Fitting a minibinder to a carboxypeptidase regulatory-like domain

A phenylalanine on one of the target's strands lay at the heart of this site, with other nonpolar side chains nearby and an aspartate farther along the strand. The target was a carboxypeptidase regulatory-like domain-containing protein from Xanthomonadales, and the binder was a 94-residue minibinder. All structures and binding effects described here were computed estimates, which experiments would have to confirm.

Target sequence: MLHRRRLATLLLCSVLGAGSAHAQSSTLIGTTSDASTHEPLAGVRMTARGANGGTPTTVATDSSGNYRLTDLAPGTYTLQWDKPGYFTFVRADVQVRPNRTLRVNTELLPMAQSD

Starting binder: SIEEKAKKIAKKIAEKHLKANGFSENDKELDLEVEGVKLEKIGEKYLANVVFSFEKDGKEHYILVQFLVDKKGNYKILKMILSKRKEPLEEYLQ

Co-folded model of the target and the binder:
Amino acid sequence: MLHRRRLATLLLCSVLGAGSAHAQSSTLIGTTSDASTHEPLAGVRMTARGANGGTPTTVATDSSGNYRLTDLAPGTYTLQWDKPGYFTFVRADVQVRPNRTLRVNTELLPMAQSD
Amino acid sequence: SIEEKAKKIAKKIAEKHLKANGFSENDKELDLEVEGVKLEKIGEKYLANVVFSFEKDGKEHYILVQFLVDKKGNYKILKMILSKRKEPLEEYLQ
Repeated sequence: MLHRRRLATLLLCSVLGAGSAHAQSSTLIGTTSDASTHEPLAGVRMTARGANGGTPTTVATDSSGNYRLTDLAPGTYTLQWDKPGYFTFVRADVQVRPNRTLRVNTELLPMAQSD
Repeated sequence: SIEEKAKKIAKKIAEKHLKANGFSENDKELDLEVEGVKLEKIGEKYLANVVFSFEKDGKEHYILVQFLVDKKGNYKILKMILSKRKEPLEEYLQ
């Protein structure tokens, strides 16, 4: 007598595993400055792209050159800084740990090369 | 050769940028080793991708410098990518 056990058991385990995603959020902060003058740069666009996909998050530095990204999922990120008159800078493979604040300070090289 | 010019230009750019971002302390220079070079001719100019490796605090780092250069050595930087792994940069050397 053949008993119907249990292909469905594997599916239930899969569903339970999917529920293990915890609500963890992290913060990325930093300053961005001119590499030549060391003065803070306002209006620098910083884009964070997670390795696991999702919509990239973009913020801009304030008048003191500060930026802040909150509610980031943990993971590996590619960070990109853009500002007119400056060369684009990218930091790949940036680890964002759960429930941590990560500080990344960056200087951008001006296109008008001096000294 | 244009390749040798591209390597020299890229090295100076990388050193300046890395120093500005805290990878080179005071009068100590980073030992940048060329990991790869790709040149693609576009009209009278070349699109150059140059990848270096270097160590900081006992850890390996990689930097890509992507730029346009002509035979006279005039150049325009397009992008710089810093990574702790080589893999994100390998696509630029294909």

The binder initially met the target in two main ways. Its first helix lay against the target's Ala35, Phe89, Glu107 and Leu109, while its fourth strand formed backbone hydrogen bonds with the target's Thr88, Val90 and Ala92. Each mutant was built on, and compared with, the best design so far, called the baseline. Swaps always refer to binder positions.

1. K16E and K84Y were made together. The binder's Lys16, in the first helix, had rested on the target's Leu109, and Lys84, in the loop after the fourth strand, had only grazed the target's Ala92 and Asp93. The predicted consequence of the pair was weakened binding. The mutant could not be placed reliably on the target, so its contacts were unknown. Glutamate offers less hydrocarbon than lysine to lay against a leucine, and removing two positive charges may have been unhelpful near an acidic residue, but the two effects could not be separated.

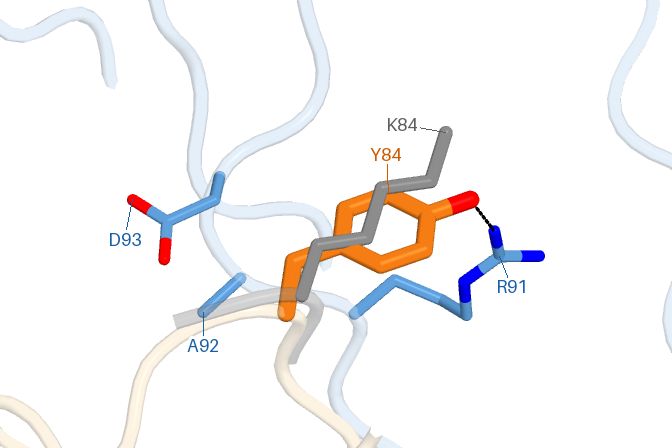
K84Y beside the target's Arg91, Ala92 and Asp93, with the old side chain in gray, the new one in orange and target residues in blue. Throughout, dashed lines are the polar contacts of just the one model drawn; the description keeps to bonds found in a majority of the models.

2. K16S was paired with R85E. Lys16 had touched the target's Leu109, while the binder's loop residue Arg85 had lain against the target's Asp93 and formed a salt bridge with it. When binding was modelled for this mutant, the result was a loss relative to the baseline. No dependable arrangement of the complex emerged. Serine was probably too short to cover the leucine, and glutamate would have replaced an attraction to Asp93 with a repulsion. Either might have been enough.

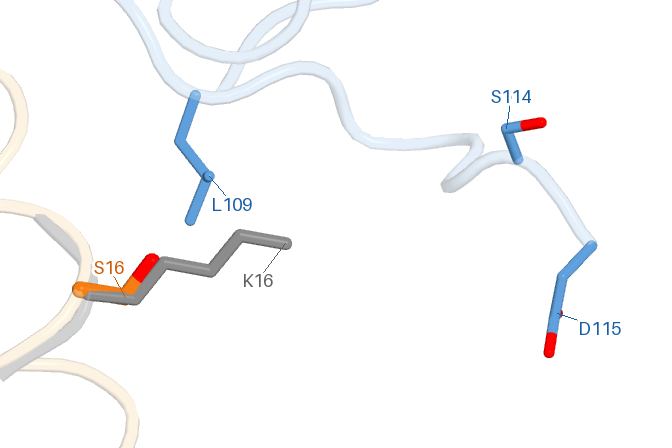
K16S near the target's Leu109, Ser114 and Asp115.

3. N21F altered the first helix, where the binder's Asn21 had leaned on the target's Glu107 and hydrogen-bonded to its backbone. With N21F introduced, the predicted complex was weaker, and its geometry was uncertain. A phenyl ring cannot take over an amide's hydrogen bonding, and it needs more room, so the likely cost was an unpartnered backbone group, crowding or both.

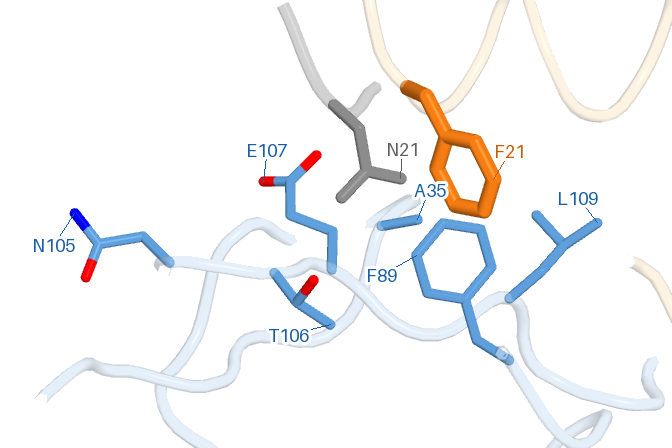
N21F among the target's Phe89, Asn105, Thr106 and Glu107.

4. H17E replaced a histidine in the first helix that had sat against the target's Phe89. According to the prediction, the swap made the binder about as good at holding the target as before. Glu17 still touched Phe89 and also reached the target's Leu109. Its methylene groups may have stood in for the ring, suggesting that this contact did not strictly need an aromatic partner. With no clear gain, the baseline kept His17.

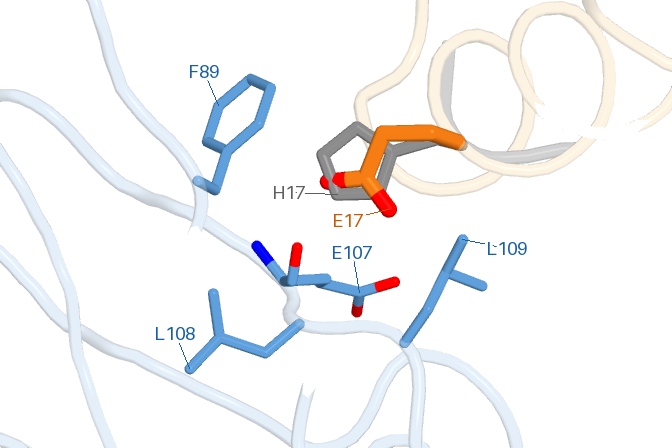
H17E next to the target's Phe89, Glu107 and Leu109.

5. K16Y, A20K and L78T came as a set. In the first helix, Lys16 had contacted the target's Leu109 and Ala20 the target's Ala35, while Leu78 on the fourth strand had just brushed the target's Thr88. Predicted affinity after these swaps stood below that of the baseline. The model gave no trustworthy placement. Two larger side chains on the same helix face might have held it away from the target, although no single swap could be blamed.

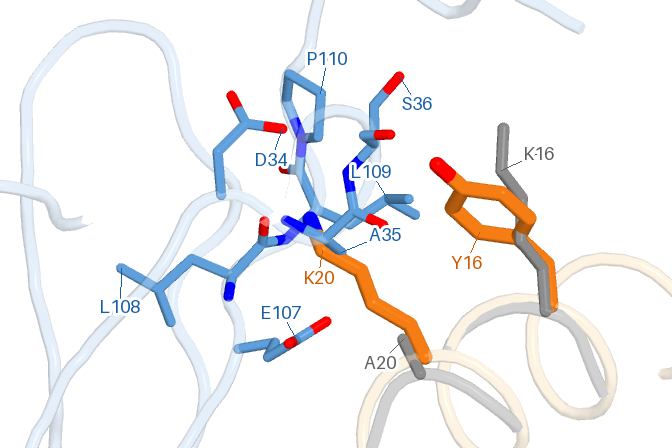
K16Y and A20K, laid onto the earlier design's pose, near the target's Ala35, Glu107 and Leu109.

6. N21K, K79R and M80R touched both the helix and the strand. Asn21 had bonded to the backbone of the target's Glu107, and Lys79 had rested on the target's Val90. Met80 had contacted the target's Leu109 while pairing through its backbone with the target's Thr88 and Val90. The computed consequence was weakened binding, with no well-defined complex. Arginine at position 80 would have brought a charge into nonpolar surroundings, and lysine probably could not reproduce the geometry of Asn21. Both remained inferences from a triple mutant.

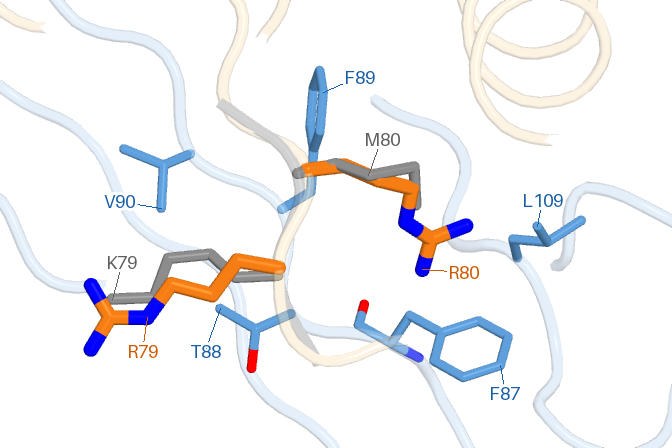
M80R and K79R, laid onto the earlier design's pose, beside the target's Phe87, Thr88, Phe89, Val90 and Leu109.

7. M80F and I81V changed neighbors on the fourth strand. Met80 had combined backbone pairing with a contact to the target's Leu109, and Ile81 had lain against the target's Val90. Binding was modelled, and the result was a gain over the baseline. Phe80 kept the backbone bonds and touched the target's Phe87 and Phe89 as well as Leu109. Val81 stayed on Val90, and the binder's Ser83 came to rest on the target's Ala92. The ring may have filled the nonpolar patch more fully, or the smaller valine may have let the strands settle together. Both swaps entered the baseline.

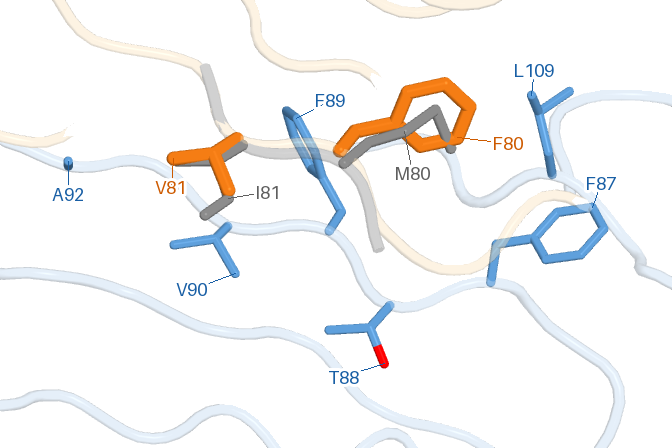
M80F and I81V with the target's Phe87, Phe89, Val90 and Leu109.

8. A20H enlarged a first-helix alanine that, in the new baseline, only skimmed the target's Ala35 and Glu107. When A20H was introduced, the modelled complex was weaker. It could not be positioned with confidence, but a reasonable reading was that the helix passed too close to the target for a ring to fit. A residue with little contact does not necessarily have spare room.

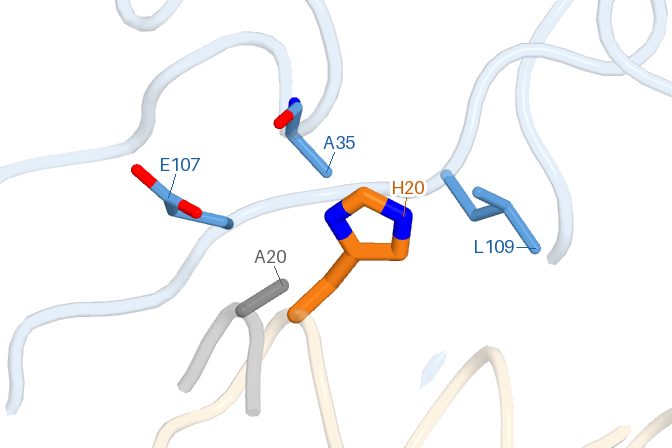
A20H facing the target's Ala35, Glu107 and Leu109.

9. L78N put a polar amide on the fourth strand, where leucine had made only glancing contact with the target's Thr88. According to the prediction, it made the binder better at holding the target. Asn78 was just as marginal a neighbor of Thr88, and the binder's Lys79 lost its contact with the target's Val90, so the contacts did not explain the gain. The swap was carried forward.

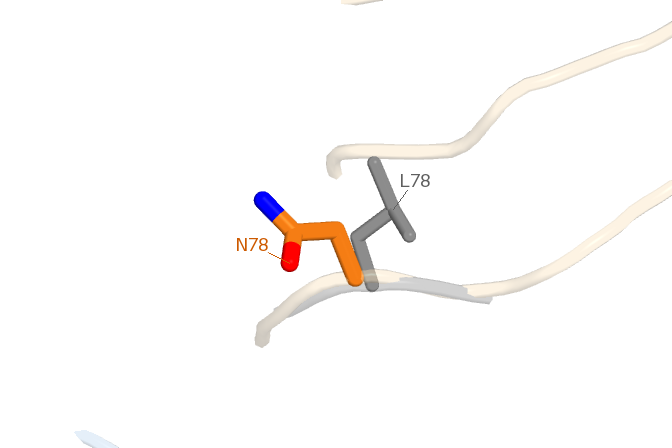
L78N, with no target residue close enough to be drawn.

10. A20G, F23H and S83P were combined. Ala20 had lightly touched the target's Ala35 and Glu107, the loop residue Phe23 had grazed the target's Arg91, and Ser83 on the fourth strand had sat on the target's Ala92. Computed affinity after these swaps stood far below that of the baseline, and no reliable placement was found. Glycine tends to loosen helices, while proline lacks a backbone NH and often distorts strands. The damage may therefore have been to the binder's own shape, though the share of each swap was unknown.

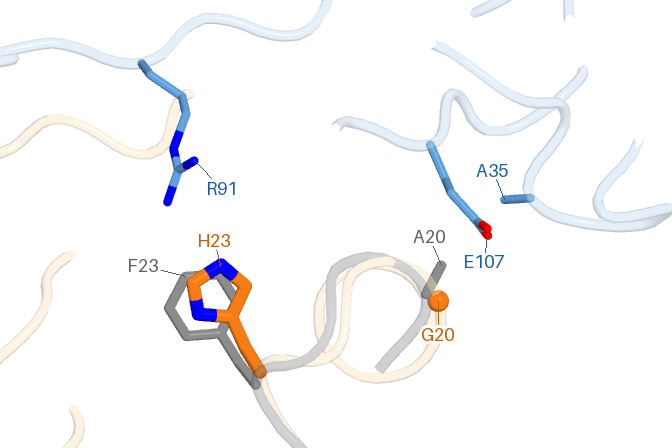
A20G and F23H, laid onto the earlier design's pose, near the target's Ala35, Arg91 and Glu107.

11. S83T and R85N lay at the end of the fourth strand and in the following loop. Ser83 had contacted the target's Ala92, and Arg85 had formed the salt bridge to the target's Asp93. The predicted consequence was weakened binding. Thr83 retained the Ala92 contact and Asn85 still touched Asp93, but the salt bridge was gone. That made the lost positive charge the likelier cause, consistent with the earlier mutant carrying R85E.

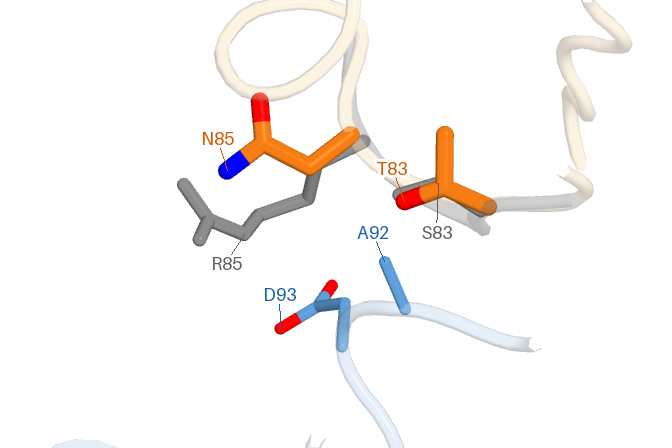
S83T and R85N beside the target's Ala92 and Asp93.

12. I77V accompanied R85Y. Ile77 on the fourth strand had lain on the target's Phe87, and Arg85 had paired with the target's Asp93. For this mutant, modelled binding showed a large loss relative to the baseline, with no credible docking arrangement. Tyrosine could not supply the charge for a salt bridge, and the shorter valine may have covered Phe87 less well. Every replacement of Arg85 had now appeared in a poorer mutant, though always alongside another swap.

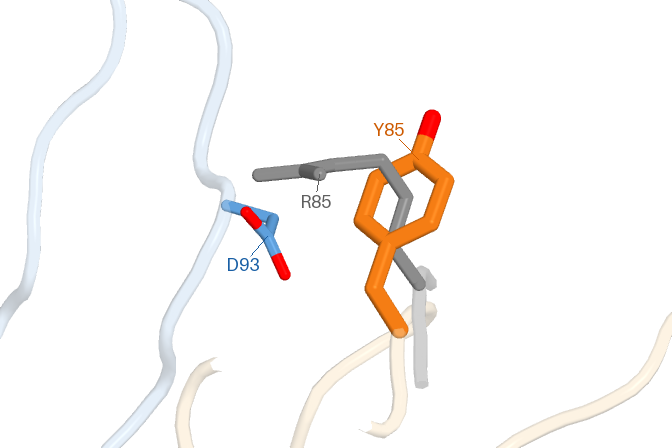
R85Y next to the target's Asp93.

13. N21S shortened the helix residue that had hydrogen-bonded to the backbone of the target's Glu107. Once it was introduced, the predicted complex was weaker. Ser21 made no lasting contact with the target. Polarity alone was evidently insufficient: taken with the phenylalanine and lysine mutants, this suggested that the position needed asparagine's particular reach and hydrogen-bonding geometry.

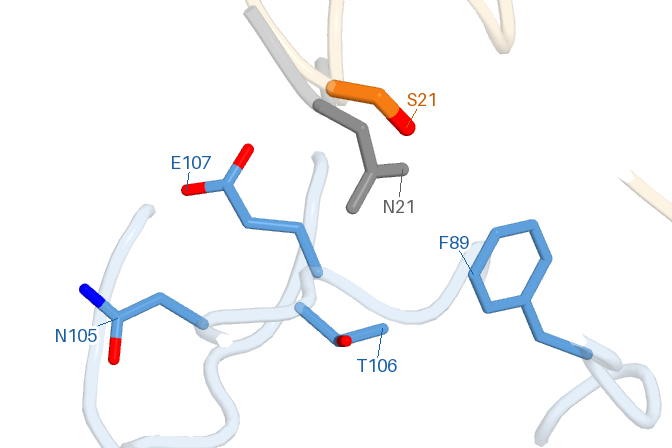
N21S near the target's Phe89, Asn105, Thr106 and Glu107.

14. H17I and F80Y changed two residues facing the same patch. His17 had touched the target's Phe89, and Phe80 had contacted the target's Phe87, Phe89 and Leu109 while pairing with its Thr88 and Val90. According to the prediction, these swaps made the binder worse at holding the target. Ile17 touched Leu109 instead of Phe89. Tyr80 kept only the Phe89 contact and the backbone bond to Val90. Elsewhere on the binder, Asn21 gained contact with Phe89, and Lys79 lost contact with the target's Thr88. The added hydroxyl may have fitted poorly among nonpolar residues and pried the strands apart, but Ile17 could also have shifted the helix.

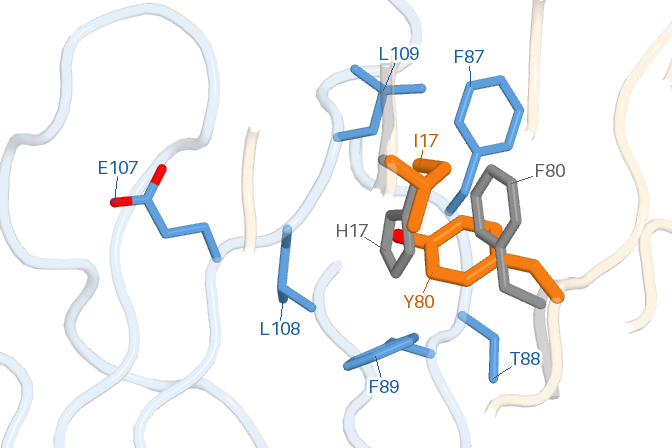
F80Y and H17I around the target's Phe87, Thr88, Phe89 and Leu109.

15. P88T replaced a proline in the binder's second helix that had rested on the target's Ala92. Predicted affinity after the swap stood above that of the baseline. The binder's new Thr88 touched the target's Asp93 and hydrogen-bonded to it, and the binder's Ser83 gained a hydrogen bond to the same aspartate. Unlike proline, threonine can donate hydrogen bonds, which probably suited a carboxylate already held by Arg85. The swap joined the baseline.

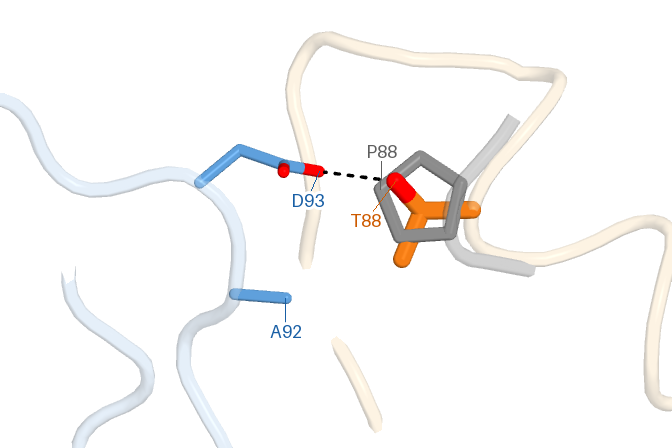
P88T beside the target's Ala92 and Asp93.

16. K76L, F80M and S83T all fell on the fourth strand. Lys76 had made no consistent target contact, Phe80 had spanned the target's Phe87, Phe89 and Leu109, and Ser83 had touched the target's Ala92 and bonded to its Asp93. The predicted consequence was greatly strengthened binding. Leu76 settled on the target's Ala112, while the binder's Ile77 gained a backbone bond to the target's Met111 and a contact with its Gln113. The restored Met80 kept the strand pairing and touched Phe87, as the binder's His17 now did too. Thr83 preserved serine's interactions, although the binder's Thr88 no longer packed against Asp93. Engaging the target's loop from Met111 to Gln113 plausibly drove the gain, but no swap was tested alone. The result also showed that a ring at position 80 was dispensable. All three swaps were kept.

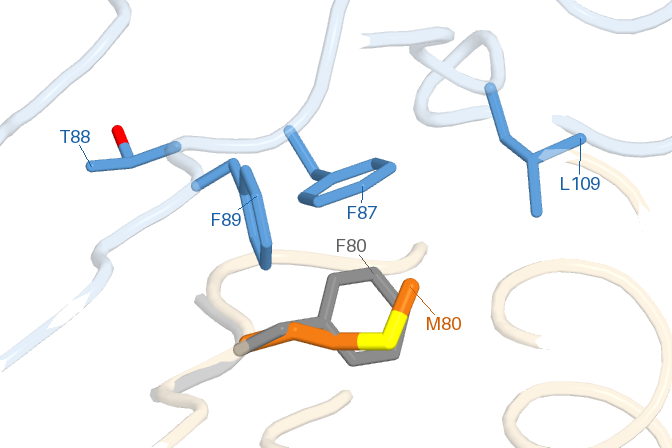
F80M with the target's Phe87, Thr88, Phe89 and Leu109.

This last mutant was the best design overall, with a confidently modelled interface and predicted binding far better than at the start. It differed from the starting binder by K76L, L78N, I81V, S83T and P88T.

Final binder: SIEEKAKKIAKKIAEKHLKANGFSENDKELDLEVEGVKLEKIGEKYLANVVFSFEKDGKEHYILVQFLVDKKGNYLINKMVLTKRKETLEEYLQ

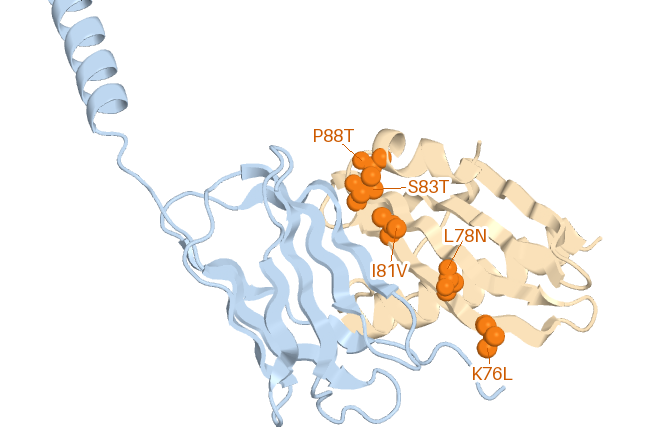
The whole final complex, with the target in pale blue, the binder in pale orange and the side chains that differ from the start as orange spheres.

The predictions favored a binder built around an intact strand, with positions 78, 80 and 82 pairing with the backbone of the target's Thr88, Val90 and Ala92, and position 77 with its Met111. Along that strand they favored nonpolar side chains: Leu76 on the target's Ala112, Ile77 and Met80 on its Phe87, Val81 on its Val90 and Leu82 on its Phe89. Polar partners suited the margins. The target's Asp93 was best served by a positive Arg85 and hydroxyl-bearing residues at binder positions 83 and 88, while the binder's Tyr75 bonded to the target's Asp115. On the first helix, the preferred arrangement kept Asn21 for the backbone of the target's Glu107, a small alanine at 20, histidine or glutamate at 17, and a long Lys16 reaching the target's Leu109 and Gln113.

The clearest predicted things to avoid were replacing Asn21 and adding bulk at position 20. Less certainly, because the swaps came in combinations, the predictions also argued against giving up Lys16 or Arg85, putting a charge or hydroxyl at position 80, and placing glycine in the helix or proline in the pairing strand.